The target is a W2 domain-containing protein from Oomycota.

Target sequence: MQEVLASGKKGDALAAVAKDVFAKLGRPSGAVVVEAVTAAAEDVAKASANWIALTAYGELLKLALEGTDKMNQLKALYALQVFLNDHDFPKGLLEKCFMALYSLDIVEDAAFFEYKYDVDSDVPGRMKAIIQTSTWLTWLETPEDESDEEDDE

Starting minibinder sequence: MEEKSIEEIEEELKEEEKENFYEIMEAFVEKQIKRFAKKNKGLNPKEFDKKLKKFLRKMLKLFKRLLNQ

Folding the sequences together gives this model.
Amino acid sequence: MQEVLASGKKGDALAAVAKDVFAKLGRPSGAVVVEAVTAAAEDVAKASANWIALTAYGELLKLALEGTDKMNQLKALYALQVFLNDHDFPKGLLEKCFMALYSLDIVEDAAFFEYKYDVDSDVPGRMKAIIQTSTWLTWLETPEDESDEEDDE
Amino acid sequence: MEEKSIEEIEEELKEEEKENFYEIMEAFVEKQIKRFAKKNKGLNPKEFDKKLKKFLRKMLKLFKRLLNQ
């Protein structure tokens, strides 16, 4: 993983380097890829969700996560939770990252539901994470006009 | 005071961040519209349009909440 990120490439070029490495050495777990990417892009990852864009690290994340089982994707979500917990858990940032991961087809709704209902989890930052993301996770589960309870600003 | 204005620094970082941000926003909107259309398949056009407008309004409220955090 570090070798891939040390290339200094992003987007499709980064994914091309990673594809060759993964073919030779195997695909890393979702936790490993998120830990490596957030470490390499620490300043951006602690401040915004923009590191997830396909032109940034999103293609690499997709290569490691898209189409894999929901438990692998869940590991990625928890690695992100731990990262943000270690960086003062910026208000709303985990929720923005979850929205980005879902929207770019990196993480599937099944993994987000697994994350939501993992009530016995003791992964650091769980309480802050759930408080911050519960509205979006509920919206994802019930996105229709069935729900009339939305934030009015 | 820095010789580069705050606006110039923000503009330099903003351009890359804007591109990434818009990519994510566009992907979210497209995905939710496709999901909505699939779920409401078979409605007459008038009912579909009514539900679509309501859905888009809810989606924009969600975006406003996320962007203001």

All structures and binding effects here are model predictions, and experiments might show otherwise.

## Trial 1: E17A+L66M

In the starting binder, E17 on helix 1 only grazes target N50, while L66 on helix 2 rests against target E95 and M99 and hydrogen-bonds through its backbone to K96. Together, the mutations are predicted to be harmless but bring no gain, so the starting design remains the current lead. A17 stays peripheral, and M66 lies against target E95, K96 and M99 without the hydrogen bond, suggesting that methionine covers this patch about as well as leucine.

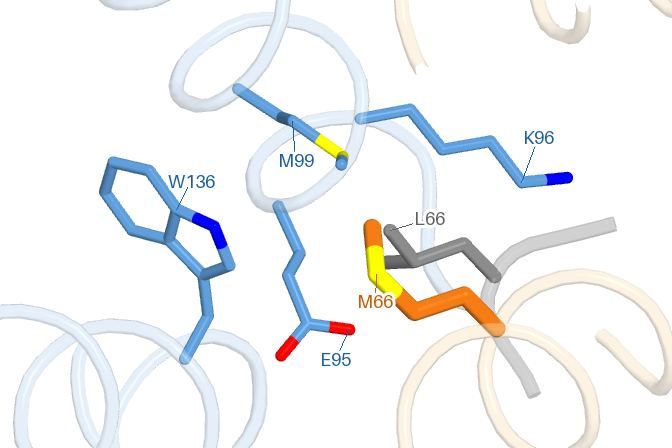
L66M beside target E95, K96, M99 and W136, with the old side chain in gray, the new one in orange and target residues in blue. Each close-up shows one of several predicted models, with close polar atoms joined by dashes; only those that persist from model to model count as bonds in the text.

## Trial 2: I24W+K51Y

Binder I24 on helix 1 sits against target A53, M99 and A100, whereas K51 on helix 2 has no lasting contact. The variant ranks worse and is dropped. The model cannot place it reliably, so its contacts are unknown. Tryptophan may be too bulky for the nonpolar space that isoleucine occupies, although K51Y could also contribute.

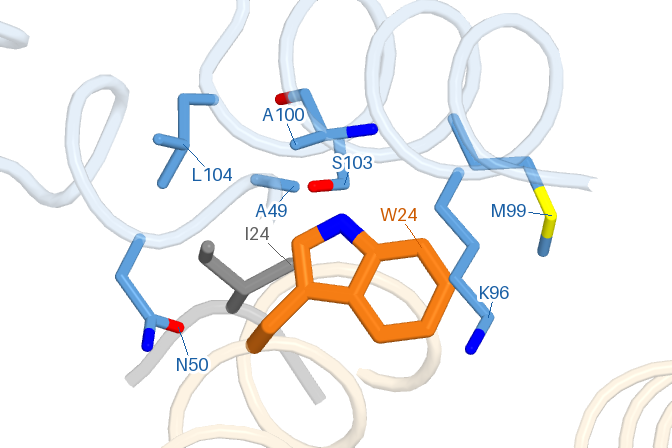
I24W among target residues including M99, A100, S103 and L104.

## Trial 3: E17A+N20F+K54R+K58R

On binder helix 1, E17 skims target N50, and N20 contacts target N50 and A53 and hydrogen-bonds to T55. On helix 2, K54 touches target D145, while K58 meets target D145 and E150 and bonds to the backbone of E144 and D145.

The combination is predicted to boost binding and becomes the current lead. F20 spreads over target A49, N50, A53 and A100, and R58 hydrogen-bonds with target W139 and T142, while A17 and R54 engage little. Binder F21 also gains target K96 and M99, and binder F28 gains W136. Covering an alanine-rich surface with a ring is a plausible benefit, but no single mutation can take the credit.

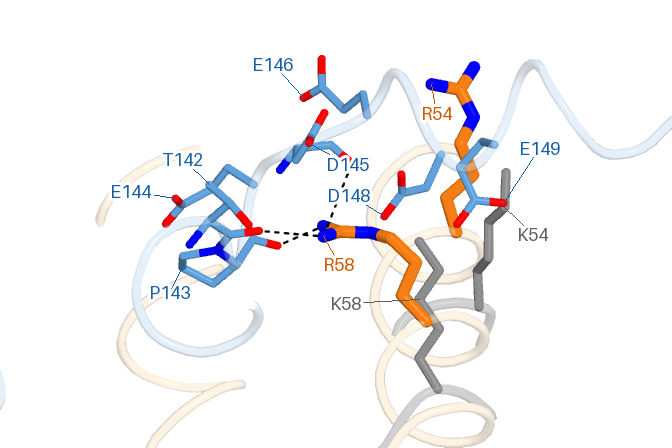
K58R and K54R near the target stretch from T142 to E149.

## Trial 4: Q32I+R57K

Binder Q32 on helix 1 hydrogen-bonds to target Y102 and leans on W139, while R57 on helix 2 just reaches target D152. The modelled interaction gets weaker, and neither mutation is kept. I32 touches both aromatic residues but cannot form the hydrogen bond, and K57 finds no steady partner. The likelier cost is that the hydroxyl of target Y102 loses a polar neighbour.

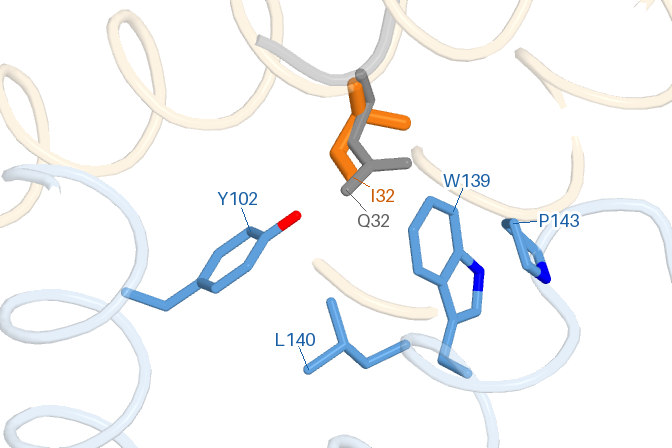
Q32I with target Y102, W139, L140 and P143.

## Trial 5: F20L

On helix 1 of the current lead, F20 covers target A49, N50, A53 and A100. With leucine there, the design is far less likely to bind, by the model, so F20 stays. No dependable binding arrangement emerges. Since even the original asparagine supported an interface, hydrophobicity alone seems insufficient: leucine offers neither the amide's hydrogen bonding nor the ring's broad face.

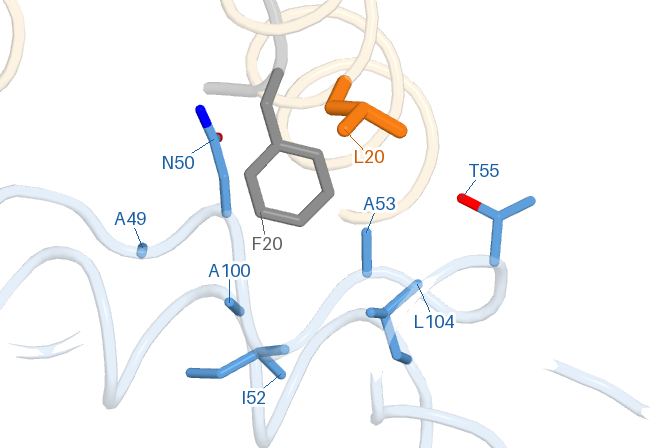
F20L with target residues including A49, N50, A53 and A100.

## Trial 6: R65Y

Binder R65, near the end of helix 2, touches target T135, and its initial salt bridge with target E95 is absent in the current lead. The mutation is predicted to be helpful and is carried forward. Y65 retains T135 and both contacts and hydrogen-bonds to E95. Tyrosine probably suits this site because its rigid ring supplies a packing surface while presenting a hydroxyl to the carboxylate.

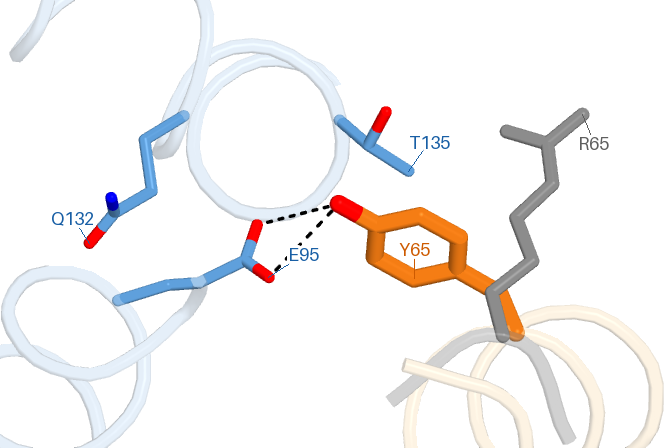
R65Y beside target E95, Q132 and T135.

## Trial 7: L66W

The next residue on binder helix 2, L66, rests on target M99. Tryptophan is predicted to diminish binding, and leucine is retained. W66 keeps M99 and adds target W136, while binder M25 also reaches M99. These added contacts do not explain the decline, though the large ring may fit with some strain.

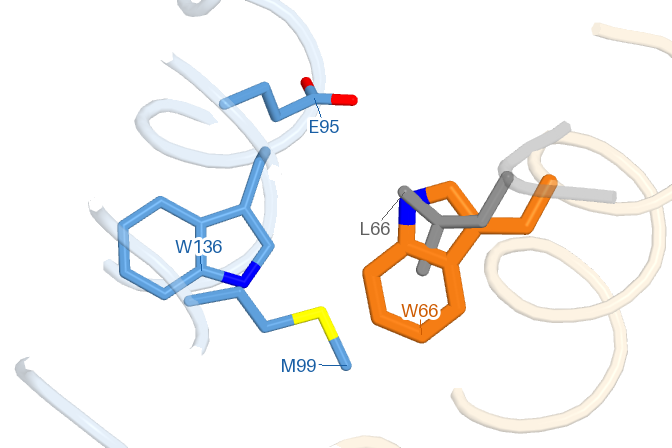
L66W near target E95, M99 and W136.

## Trial 8: F21D+R54L

Binder F21 on helix 1 lies against target K96 and M99, while R54 on helix 2 brushes target E144 and D145. The pair ranks far worse and is discarded. D21 forms a salt bridge with target K96 but leaves M99, and L54 has only glancing contacts. Binder R35, K39 and K51 lose their salt bridges with target D109, E144 and D145, respectively. A new charge pair seems a poor substitute for nonpolar cover over M99, although removing a positive charge near the target's acidic tail may also matter.

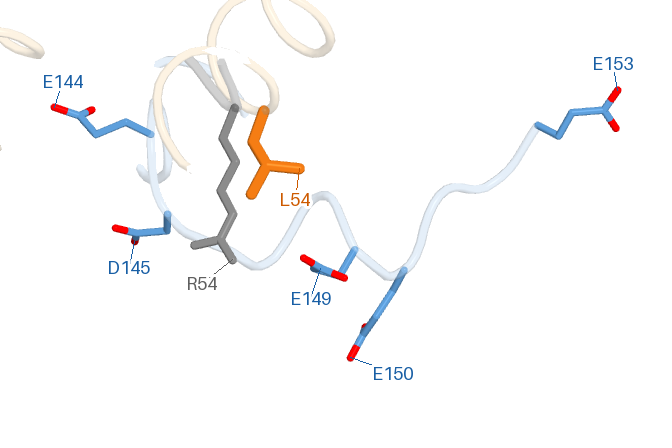
R54L with target E144, D145, E149, E150 and E153.

## Trial 9: Q32H+R57K+K61E+Q69N

Binder Q32 engages target Y102 and W139. On helix 2, R57 now pairs with target D151 and K61 has no stable partner, while the binder's terminal Q69 hydrogen-bonds to target E95. This set is predicted to be harmful, leaving the current lead in place.

H32 preserves its predecessor's contacts and adds a hydrogen bond to target E144, and N69 engages target G92, E95 and K96. K57 and E61 make no steady contact, and the salt bridge from binder K51 to target D145 disappears, as does a bond from binder R58 to the W139 backbone. Reduced attraction to the acidic tail is one possible cause, but the mutations cannot be separated.

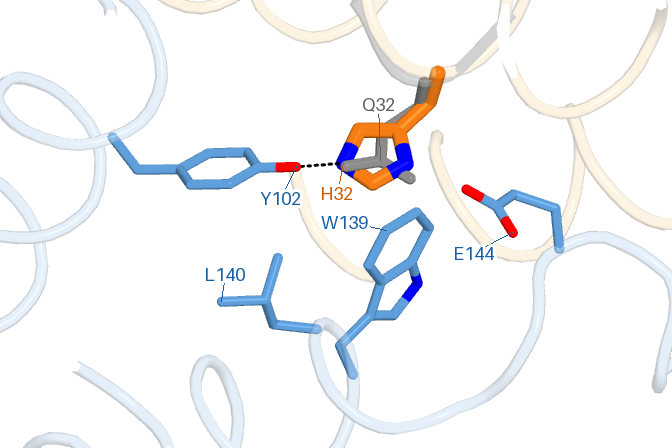
Q32H with target Y102, W139, L140 and E144.

## Trial 10: F28V

From binder helix 1, F28 reaches into a cluster formed by target M99, Y102, W136 and W139. The modelled interaction gets much weaker with valine, and the mutation is rejected. V28 touches only W139, while binder L62 loses target W136 and binder F36 loses target E144. The short side chain apparently leaves this largely aromatic core underfilled and loosens the packing around it.

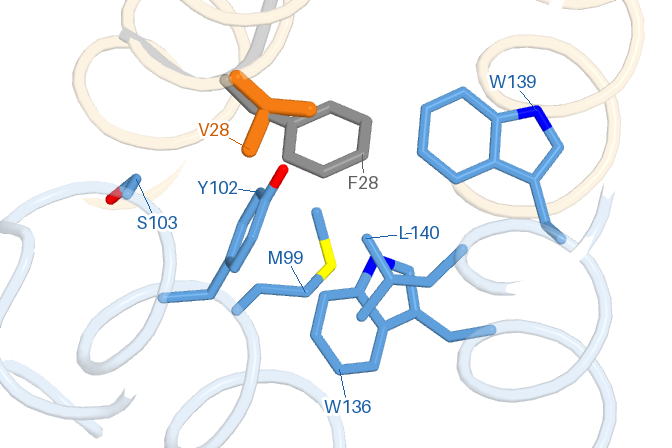
F28V among target residues including M99, Y102, W136 and W139.

## Trial 11: R58M

Binder R58 on helix 2 hydrogen-bonds to the backbone of target W139 and T142 and also lies along E144 and S147. Methionine ranks worse, so arginine remains. M58 touches only target E144, and the salt bridges made by binder R35 and K51 are lost. The likely reason is that methionine's side chain, unlike arginine's or the original lysine's, cannot donate hydrogen bonds to backbone carbonyls.

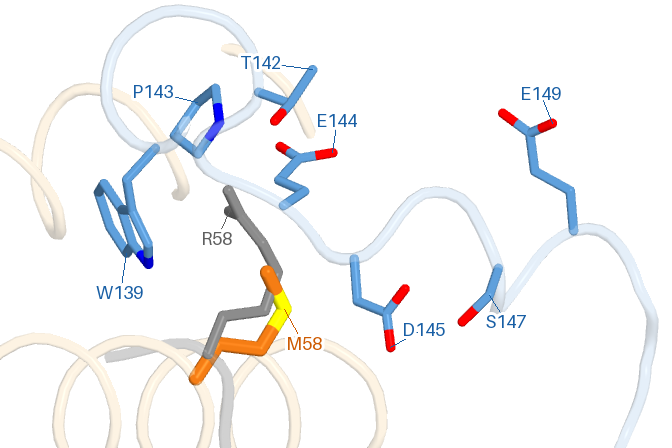
R58M beside target residues including W139, T142, E144 and S147.

## Trial 12: R35K+K51R

Binder R35 on helix 1 hydrogen-bonds to target Y102 and forms a salt bridge with D109, while K51 on helix 2 pairs with target D145. The variant is more likely to bind, by the model, and becomes the current lead. K35 keeps the D109 bridge, R51 rests against D145, and binder R54 gains target E149. Both mutations preserve positive charge opposite acidic residues, but the contacts give no clear reason for the gain.

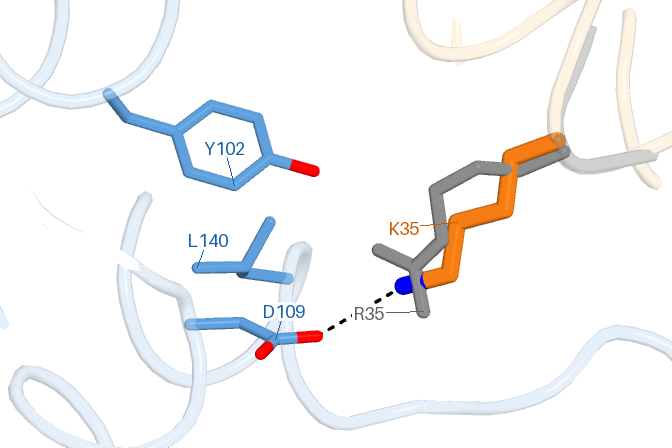
R35K with target Y102, D109 and L140.

## Trial 13: E16L+F20L+K31L+Q32N

All of these positions lie on binder helix 1. The backbone of E16 bonds to target N50, F20 covers the alanine-rich patch, K31 engages target Y102 and forms a salt bridge with D105, and Q32 meets target Y102 and W139. The mutations are predicted to diminish binding sharply and are not kept. The model finds no trustworthy placement for the binder. F20L had the same effect alone and may suffice here, so the cost of the others is unknown.

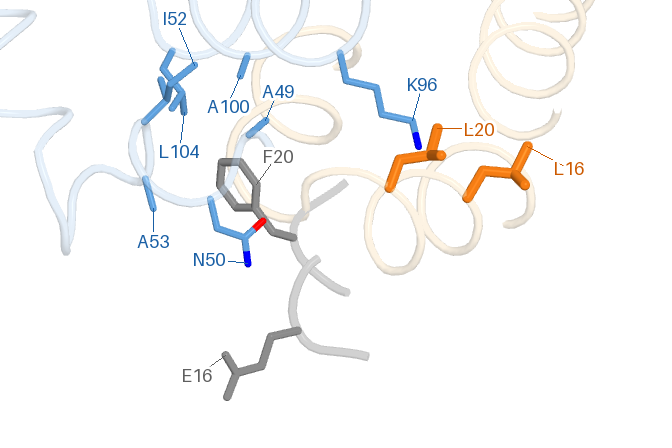
F20L and E16L, with the variant laid onto the earlier design's pose, near target A49, N50, A53 and A100.

## Trial 14: R57K+L66M

On binder helix 2, R57 has only a faint contact with target E150, and L66 sits on target M99. Predicted binding is essentially unchanged, and the current lead stands. K57 grazes target E149, while M66 again spans target E95, K96 and M99. Position 66 thus appears to accept either medium-sized nonpolar residue, and the apparent tolerance of R57K points toward Q32I as the liability in trial 4.

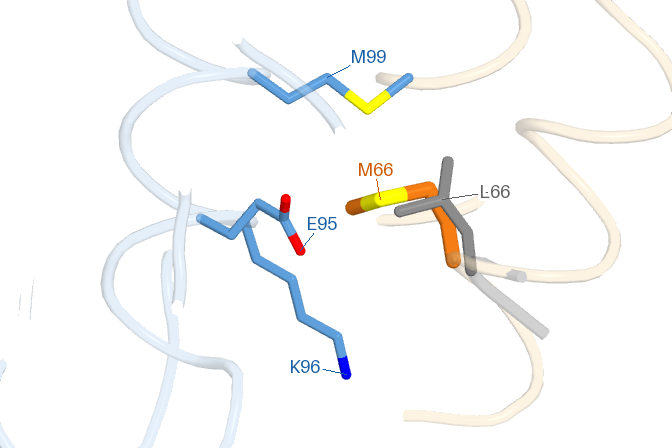
L66M beside target E95, K96 and M99.

## Trial 15: A27L+Q32E

On binder helix 1, A27 scarcely reaches target S103, and Q32 hydrogen-bonds to target Y102 while touching W139. The pair ranks better and is adopted. L27 makes light contact with target S103 and L104, and E32 keeps the hydrogen bond while lying against both Y102 and W139. Glutamate may accept the tyrosine's hydrogen bond more strongly, or leucine may favor the helix and shield the interface edge, but neither is tested alone.

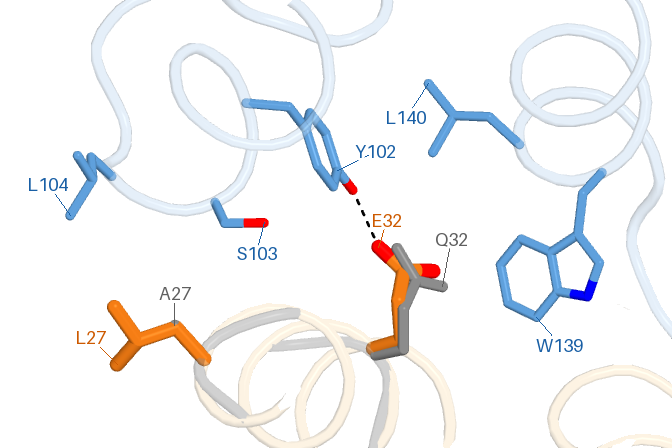
Q32E and A27L with target Y102, S103, L104, W139 and L140.

## Trial 16: P45K

Binder P45, at the start of helix 2, makes no sustained contact with the target. Lysine is predicted to be neutral and is not carried forward. K45 likewise finds no partner, suggesting that extra positive charge does little this far from the interface.

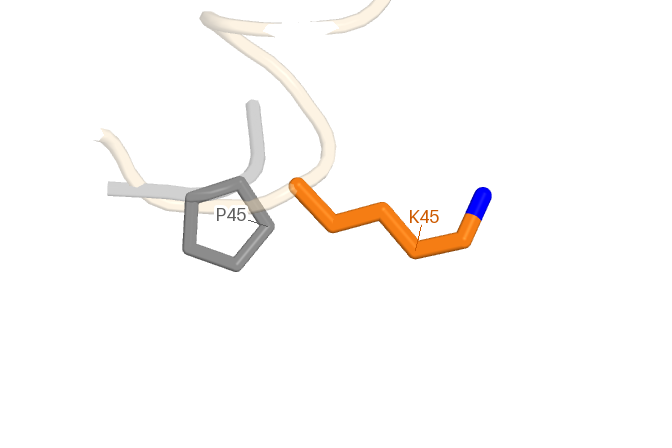
P45K, with no target residue close enough to be drawn.

## The resulting design

The best design overall is the one from trial 15, which carries E17A+N20F+A27L+Q32E+R35K+K51R+K54R+K58R+R65Y. It ranks far better than the start, and its interface is predicted with confidence.

Final sequence: MEEKSIEEIEEELKEEAKEFFYEIMELFVEKEIKKFAKKNKGLNPKEFDKRLKRFLRRMLKLFKYLLNQ

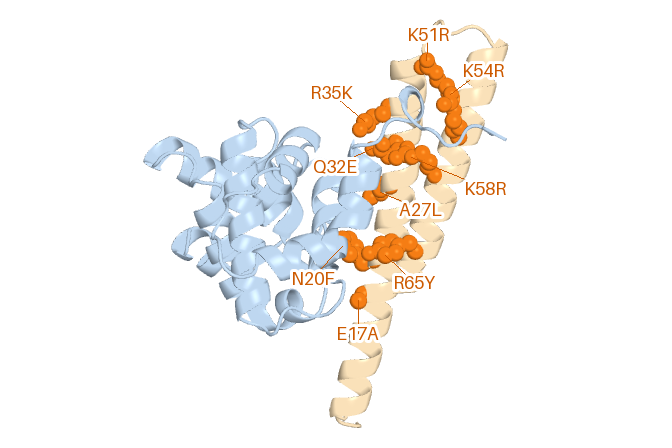
The whole final complex, with the target in pale blue, the binder in pale orange and side chains that differ from the start as orange spheres.

The predictions favor a binder with a closely fitted aromatic and aliphatic core. Binder F20 covers target A49, A53 and A100, and binder F28 fills the cluster of target M99, Y102, W136 and W139. A smaller aliphatic residue at either position carries a large predicted cost. Binder F21, I24 and L66 surround target M99, while binder F55, M59 and L62 enclose target W139.

Around this core, the model prefers specific polar partners: a hydrogen-bond acceptor such as glutamate or glutamine at binder position 32 for target Y102, arginine at 58 for the target backbone at W139 and T142, and tyrosine at 65 for target E95. Basic residues at binder positions 31, 35 and 39 complement target D105, D109 and D145. The predictions argue against tryptophan at 66 and methionine at 58 and, less certainly because they come with other mutations, against tryptophan at 24, aspartate at 21 and isoleucine at 32.